The binder covered a largely hydrophobic surface of the oxygen regulatory protein NreC from Solirubrobacterales, formed by a helix, the loop leading into it, a strand residue, and a second loop that ran into another helix. The binder itself was a helical miniprotein of 67 residues.

The target sequence was: MFAAAIRPARPIRVAVADDCILIRHALAEILGAADEVELVAVCADADELRAAVAAHAPDVVITDIRMPPTMTDDGIRVADELRRTRPEIGVIVLSAYCEPWYAVALLRHGSDRRAYLLKGRLASVPQLLATITAVASGGSLVDAELTRVLGLGDQVT

The starting binder sequence was: NAFKKIVEYLEKIVKKIKKKGYPKDIEKIIEKPIRQLKAIAESDDSDDLIQLFQILQPAQDILLKLQ

The predicted pose of the binder on its target:
């Protein structure tokens, strides 16, 4: 029987992007302390994130939605670009707000290697690390509150 | 632990604010998030990301108003 030794063999390489310096610092401290991941870039905007992807080829990107230059849907635009140019890269959106349209936009071209997490509902560091691992392996995860509001999976309302 | 390092980072920011002579009312606004994070860092629930992000996001908004 072949064990899934690929993941235990090396850390998952992660780039993070958020325009809030405190959130960037917090994510850097959290991920820097975790043996399961290697933090390869910390970015303040979408252009820095694009440059970091080109420079470091991360396995997973964690990004906010609203960042410079537009402050509208920049993280979603990067995710769509990567779906076309670097489909092997997983993208986790980590957003302060439940934004059903952004979740639809993130998943519209396929859910593989995509997750949408809410900062106000992300309970623990182990939960974040499990999401990174799942997305790196081709999985998908949408926060349960967002799934409920959008009717993804089990619709009840 | 990571929360202790986050607290240390915020305390460095407060020192910079005091050195530049910003109004003391602004210092008090920033010190509240620091006290909250210290309490979390000293508890057995130091991995609680919900409270961390709930404290840090508004604190950033306050820091931006200091510029």
């Amino acid at each position: 029987m072949f064990a899934a030794a690929i993941r235990p063999a090396r850390p998952i390489r992660v780039a993070v992007a958020d325009d809030c310096i405190l959130i960037r610092h917090a994510l850097a401290e959290i991920l820097g302390a975790a043996d399961e991941v290697e933090l390869v870039a910390v970015c303040a905007d979408a252009d820095e994130l694009r440059a970091a992807v080109a420079a470091h080829a991360p396995d997973v990107v964690i990004t906010d939605i609203r960042m410079p230059p537009t402050m509208t849907d920049d993280g979603i635009r990067v995710a769509d670009e990567l779906r076309r140019t670097r489909p092997e890269i997983g993208v986790i959106v980590l957003s302060a707000y439940c934004e059903p349209w952004y979740a639809v936009a993130l998943l519209r071209h396929g859910s593989d290697r995509r997750a949408y997490l809410l900062k106000g509902r992300l309970a623990s560091v182990p939960q974040l690390l499990a999401t990174i691992t799942a997305v790196a392996s081709g999985g998908s995860l949408v926060d349960a509150e967002l799934t409920r509001v959008l009717g993804l999976g089990d619709q009840v309302t | 632990n990571a929360f202790k390092k986050i607290v240390e980072y915020l305390e460095k920011i407060v020192k910079k604010i005091k050195k530049k002579g910003y109004p003391k009312d602004i210092e008090k606004i920033i010190e509240k998030p620091i006290r909250q994070l210290k309490a979390i860092a000293e508890s057995d629930d130091s991995d609680d990301l919900i409270q961390l992000f709930q404290i840090l996001q508004p604190a950033q908004d306050i820091l931006l108003k200091l510029q």

In the starting model, binder helix 1 laid A2, K5, I6, Y9 and L10 along the target helix between I21 and I30. Binder helix 3 set L49 and I50 against the target segment from R121 to L128, F53 against I23, L94 and K119, and L56, Q60 and L63 around C20, L22 and I23. All structures and outcomes described here were computed, and none was tested by experiment. Each mutant was built from, and compared with, the working design, meaning the best sequence found up to that point.

When L49→F and I50→R were made together, recognition of the target was predicted to deteriorate. Binder L49 had nestled among target L122, S124, V125 and L128, and the backbones of L49 and I50 had hydrogen-bonded to target A123 and L122, respectively. The mutant could not be placed reliably. Larger side chains may have disturbed this close backbone pairing, although neither mutation could be blamed alone.

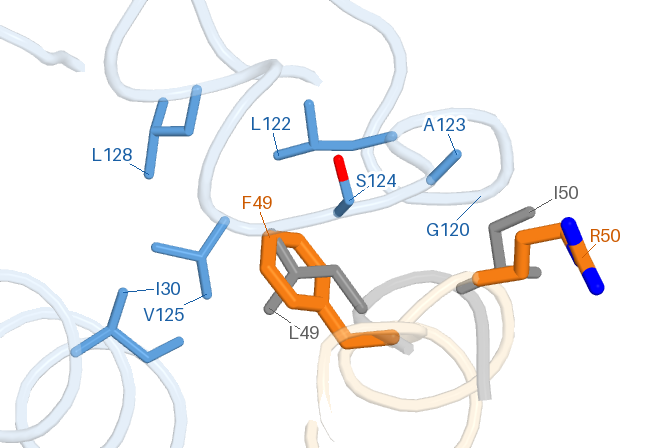
Binder L49→F and I50→R near target L122, A123, V125 and L128, with old side chains in gray, new ones in orange and target residues in blue. Dashes in these pictures mark polar contacts in a single prediction; a bond that most other predictions lack is treated as absent in the text.

The affinity prediction for D47→S was a decline from the working design. Binder D47, in the loop before helix 3, had only grazed target A123, S124 and V125, and the mutant's position was uncertain. Such light contacts explained little, but aspartate often stabilizes the start of a helix and might have done so here.

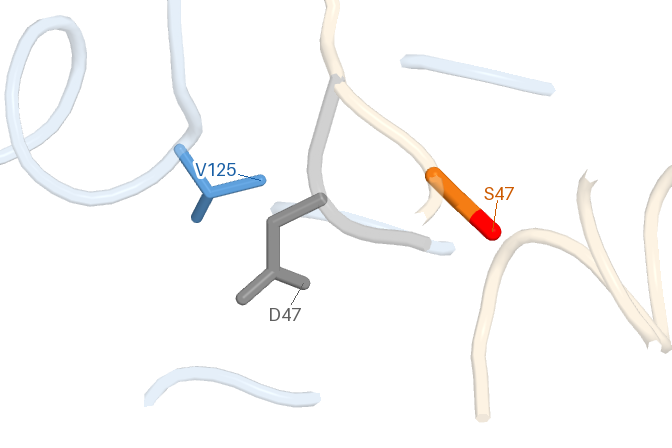
Binder D47→S near target V125, with the mutant laid onto the earlier design's pose.

The binder was modified through L49→E and Q54→A, and its predicted affinity fell. No dependable arrangement of the complex emerged. Binder Q54 had merely brushed target G120, whereas L49 had occupied a site lined by target L122, V125 and L128. The cost of burying a carboxylate there seemed the likelier cause, though the two mutations were not separated.

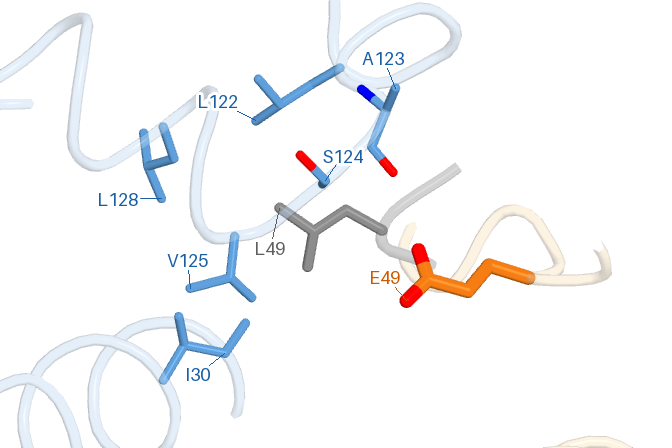
Binder L49→E near target L122, V125 and L128, superimposed on the earlier design's pose.

With the working design as the baseline, A2→P and I26→Q raised the computed affinity. At the start of binder helix 1, P2 kept the alanine's contacts with target E29 and I30 and also reached A33. Proline is well tolerated in the first turn of a helix, and its ring plausibly supplied extra nonpolar surface. Binder position 26, in helix 2, made no lasting target contact as either residue, but an indirect contribution remained possible. Both mutations were carried forward.

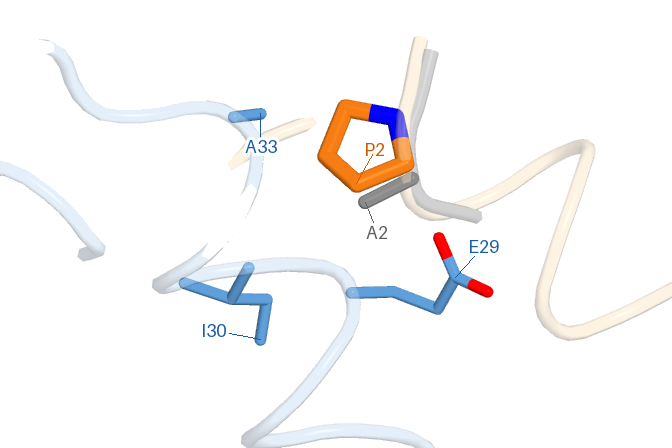
Binder A2→P beside target E29, I30 and A33.

Under L63→Y, the modelled affinity moved upward. This residue, late in binder helix 3, rested against target L22 both before and after. Since it acquired no new partner, the gain may have come from the broad aromatic ring covering the leucine more fully while offering a polar hydroxyl to water. Y63 joined the working design.

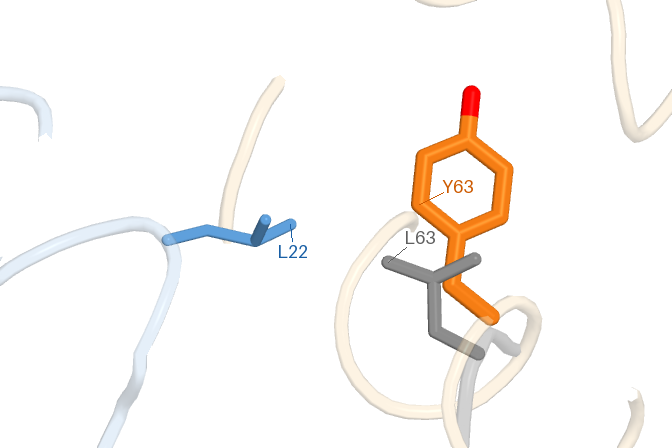
Binder L63→Y beside target L22.

Once L52→I and L56→F were introduced, predicted recognition deteriorated sharply. In binder helix 3, L52 had lain at the fringe of target A26 and I30, while L56 had pressed against L22 and I23. The mutant had no well-defined placement. Both replacements were hydrophobic, which pointed to shape: a phenyl ring may have crowded the target helix, or the β-branched isoleucine may have suited the binder helix poorly.

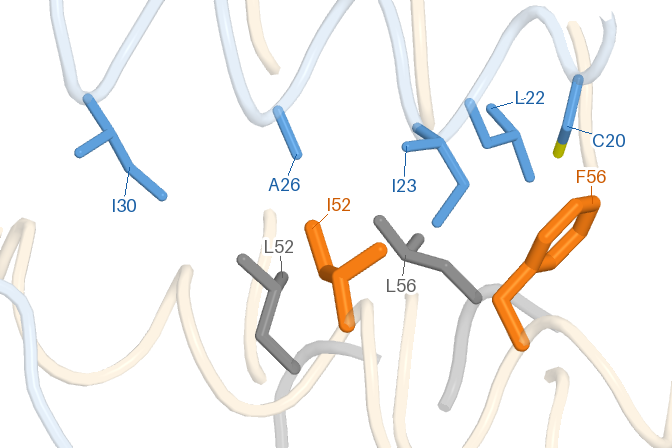
Binder L56→F and L52→I with target L22, I23, A26 and I30.

For S46→P, the affinity prediction was a steep decline from the working design. Binder S46 was a loop residue with no persistent target contact, and the mutant could not be docked with confidence, so contacts offered no explanation. Proline restricts the backbone and lacks an amide hydrogen, and it may have distorted the approach to helix 3.

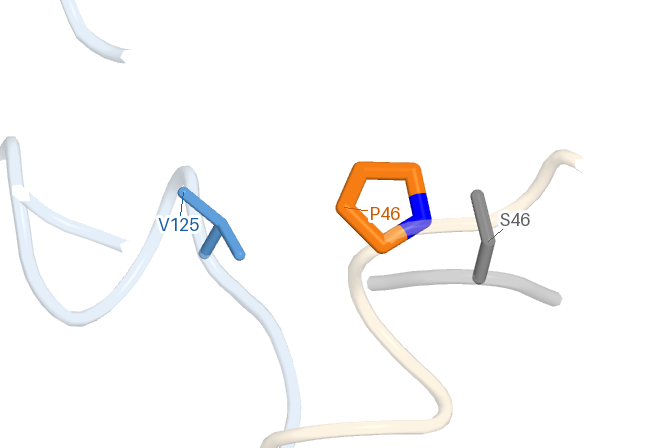
Binder S46→P shown with target V125.

Through L49→F and F53→H the binder was altered twice in helix 3, and its computed affinity fell markedly. In the working design, F53 lay against target I23, L27, L94 and K119, next to the site filled by binder L49. No trustworthy complex was obtained for the mutant. The smaller, more polar histidine probably matched this nonpolar patch less well, although the added bulk at position 49 could also have been responsible.

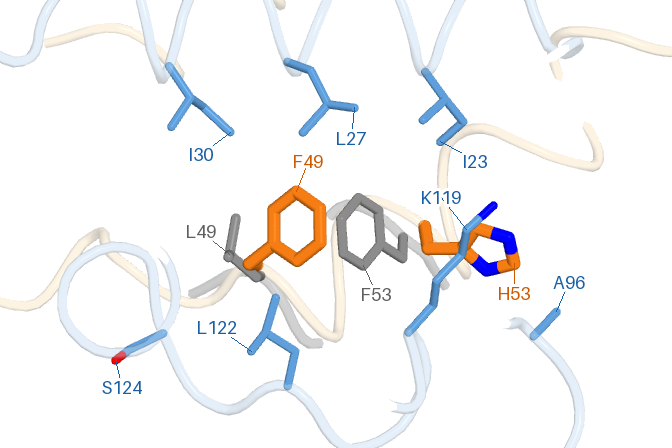
Binder L49→F and F53→H with target I23, L27, I30, K119 and L122.

Relative to the working design, I6→F and Y63→V greatly lowered the predicted affinity. Binder I6 had fitted against target A26 and E29, and Y63 had covered target L22, but where their replacements sat was unresolved. Phenylalanine may have been too large for the space between the helices, and valine too short to cover the leucine.

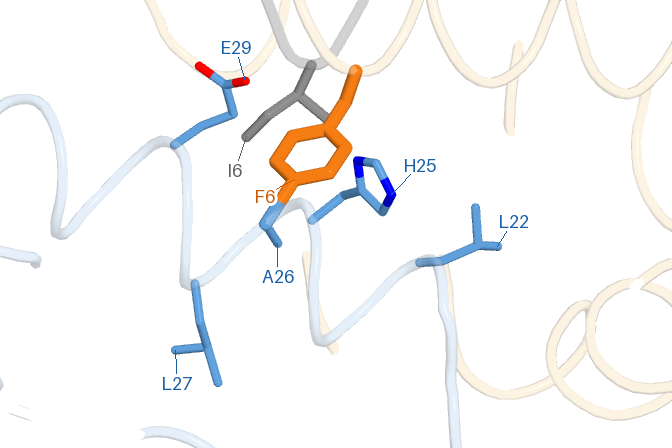
Binder I6→F beside target L22, H25, A26 and E29.

Under P2→A and L56→A, the expected affinity moved far downward, and the model settled on no clear binding mode. The first mutation restored the starting alanine, which had not reached target A33. The second removed most of a side chain that had met target L22 and I23. A gap in the middle of the interface was a plausible cause, perhaps compounded by the loss of the proline.

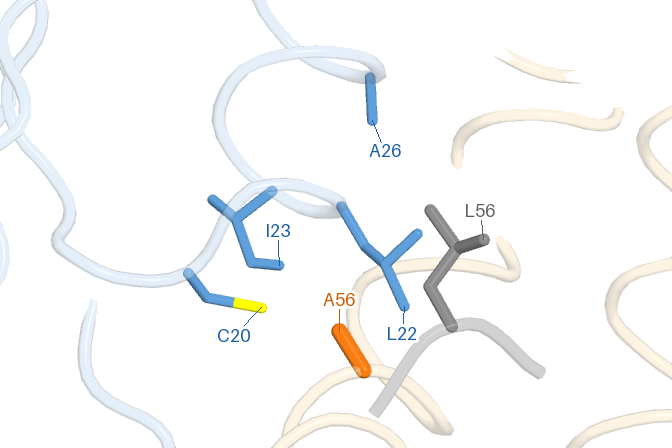
Binder L56→A beside target C20, L22, I23 and A26.

When F3→W and Y63→R were combined, recognition was predicted to deteriorate severely. Binder F3 had leaned on target I30 and Y63 on target L22, both nonpolar contacts, and the mutant's contacts could not be assigned. Tryptophan might have been too bulky in helix 1, and charged arginine a poor substitute for a ring lying over leucine, but their shares were unknown.

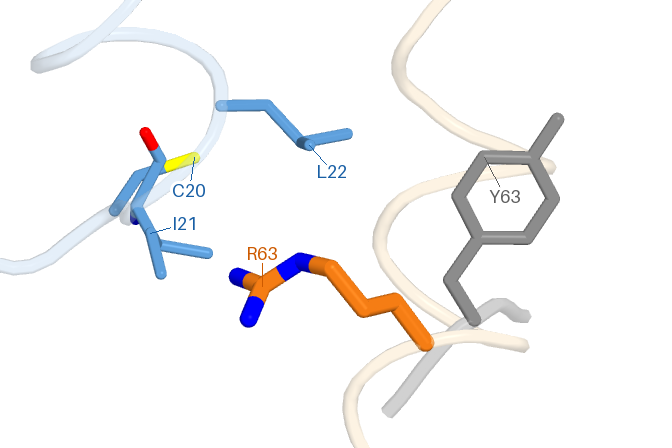
Binder Y63→R near target C20, I21 and L22, overlaid on the earlier design's pose.

The computed affinity for I50→Y with F53→I showed a large decline from the working design. Binder I50 had lain along target R121, L122 and A123, with a backbone hydrogen bond to L122, and F53 had spanned the patch around target L94. The mutant's orientation was left in doubt. Tyrosine may have obstructed the target loop, while isoleucine probably lacked the reach and flat face of phenylalanine.

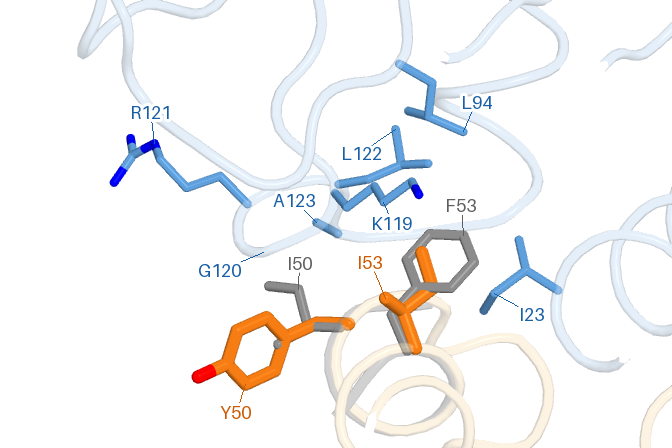
Binder I50→Y and F53→I with target I23, L94, K119, R121 and L122.

The binder was changed through K12→R and I50→A, and its predicted affinity rose. Binder A50 kept the backbone hydrogen bond to target L122, but now sat against G120 and R121 instead of R121, L122 and A123. Position 12, in binder helix 1, had no stable target contact before or after. Elsewhere, binder F3 lost its contact with target I30, and D47 lost the packing and backbone hydrogen bond it had by then formed with target V125. A small, helix-favoring alanine may have let the target loop fit more comfortably, although a contribution from R12 could not be excluded. Both mutations were retained.

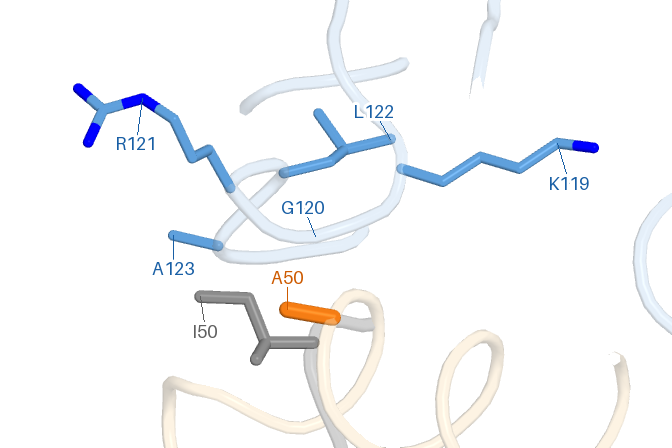
Binder I50→A beside target K119, G120, R121, L122 and A123.

Taking the working design as the baseline, L56→A and Q60→N lowered the modelled affinity substantially. Binder Q60 had touched target C20 and L22 and hydrogen-bonded to the backbone of I21 and L22, at the start of the target helix. The mutant yielded no credible pose. Asparagine, one methylene shorter, may have fallen short of that backbone, while alanine again removed the leucine that had covered target L22 and I23.

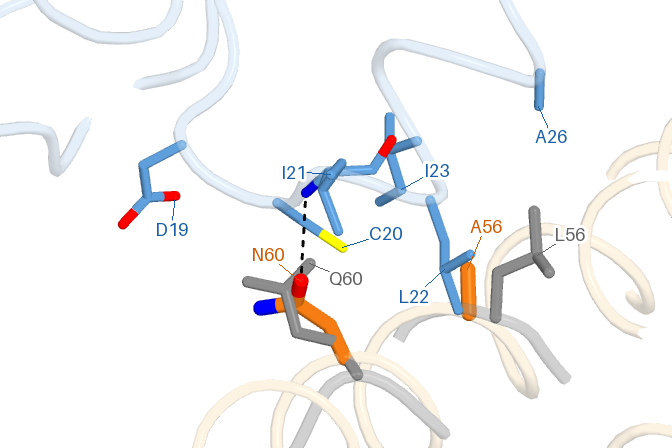
Binder Q60→N and L56→A with target C20, I21, L22 and I23.

Under P23→F and Q54→I, the predicted affinity moved steeply downward. Binder I54 rested on target G120, which the glutamine had scarcely reached, and binder Q60 gained a hydrogen bond to the backbone of target D19. Binder position 23, in a loop, made no sustained target contact in either form. The contacts did not account for the loss, which might instead have reflected a loosened binder loop or exposed hydrophobic side chains.

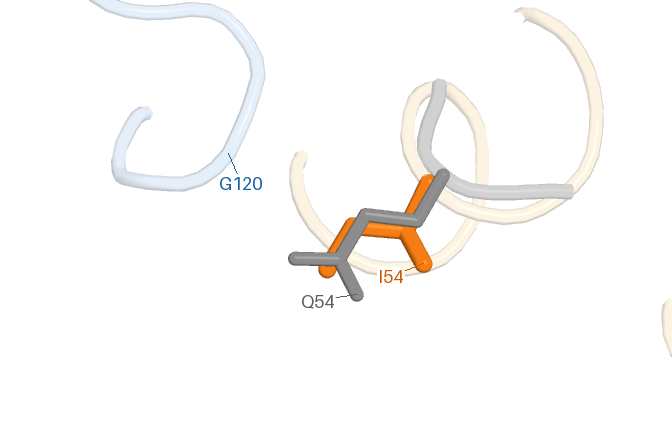
Binder Q54→I beside target G120.

When L49→F was made alone, recognition was predicted to deteriorate greatly. Binder F49 retained the leucine's contacts with target L122, S124, V125 and L128 and added target I30. Touching more of the target was therefore no guarantee of a better fit, and the rigid ring probably strained a site suited to leucine. This result suggested that the same mutation had contributed to the losses of both earlier mutants that contained it.

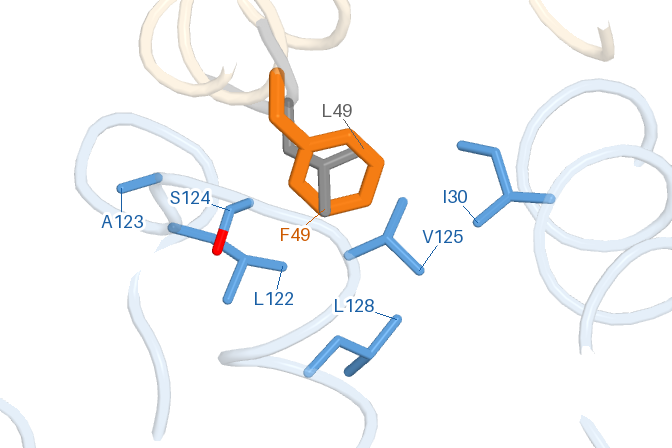
Binder L49→F among target I30, L122, S124, V125 and L128.

The affinity prediction for Q57→E showed no appreciable departure from the working design. In binder helix 3, Q57 had hydrogen-bonded to target K119. E57 formed a salt bridge with that lysine and touched target I23, but also came close to the negatively charged target D18 and D64. Attraction and repulsion may have roughly cancelled, and the working design kept its glutamine.

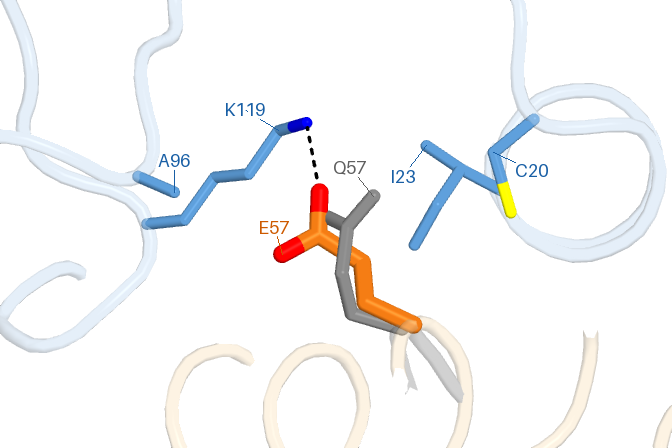
Binder Q57→E with target C20, I23, A96 and K119.

The binder was modified through I30→L together with Q57→E, and its computed affinity fell sharply. E57 again paired with target K119 and touched I23, while binder position 30, in helix 2, had no regular target contact before or after. Binder D47 regained its packing and backbone hydrogen bond with target V125, Y63 reached target I21, and Q60 stopped packing against target L22. These shifts did not readily explain the loss. Because Q57→E alone had been about neutral, I30→L was implicated, by itself or in combination, perhaps through altered packing within the binder.

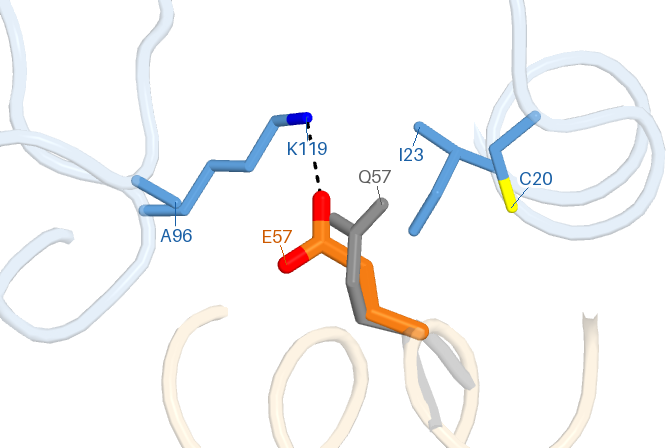
Binder Q57→E near target I23 and K119.

The best design overall carried A2→P, K12→R, I26→Q, I50→A and L63→Y. It was predicted to be far better than the starting binder, and its interface was modelled with confidence.

Its sequence was: NPFKKIVEYLERIVKKIKKKGYPKDQEKIIEKPIRQLKAIAESDDSDDLAQLFQILQPAQDIYLKLQ

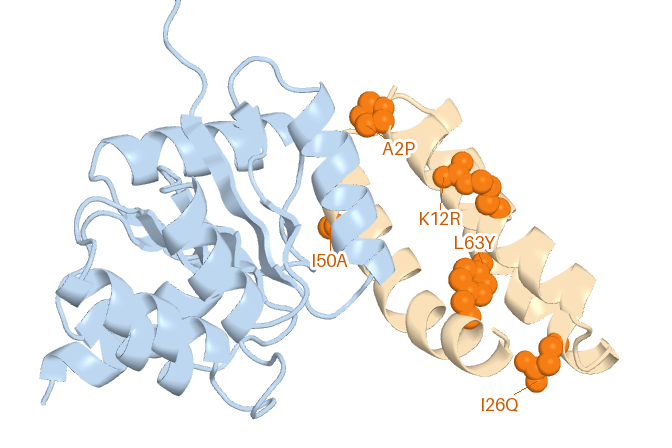
The whole final complex, with the target in pale blue, the binder in pale orange and side chains that differ from the start as orange spheres.

Taken together, the predictions favored a closely fitted hydrophobic center on binder helix 3: leucine at 49 against target L122, V125 and L128, phenylalanine at 53 against I23, L27 and L94, and leucine at 56 against L22 and I23. Every mutant that altered one of these fared worse, although only L49→F was examined alone. Beside this center, the models preferred tyrosine at binder position 63, over target L22. On the evidence of paired mutations, they also preferred a small residue at 50, where the backbone supplied the hydrogen bond, and proline at 2, with K5, I6, Y9 and L10 completing the contact face of helix 1.

The favored polar contacts came from binder Q60, which reached the backbone of target I21 and L22, and from Q57, which met target K119 and gained nothing evident from a negative charge. The predictions argued against extra bulk or charge at binder position 49 and, less directly, against shrinking 53, 56 or 60, placing aromatic rings at 6, 50 or 56, or removing the ring at 63. They also advised caution at binder S46, D47 and possibly P23 and I30, where residues with little or no target contact may have held the binding helices in place.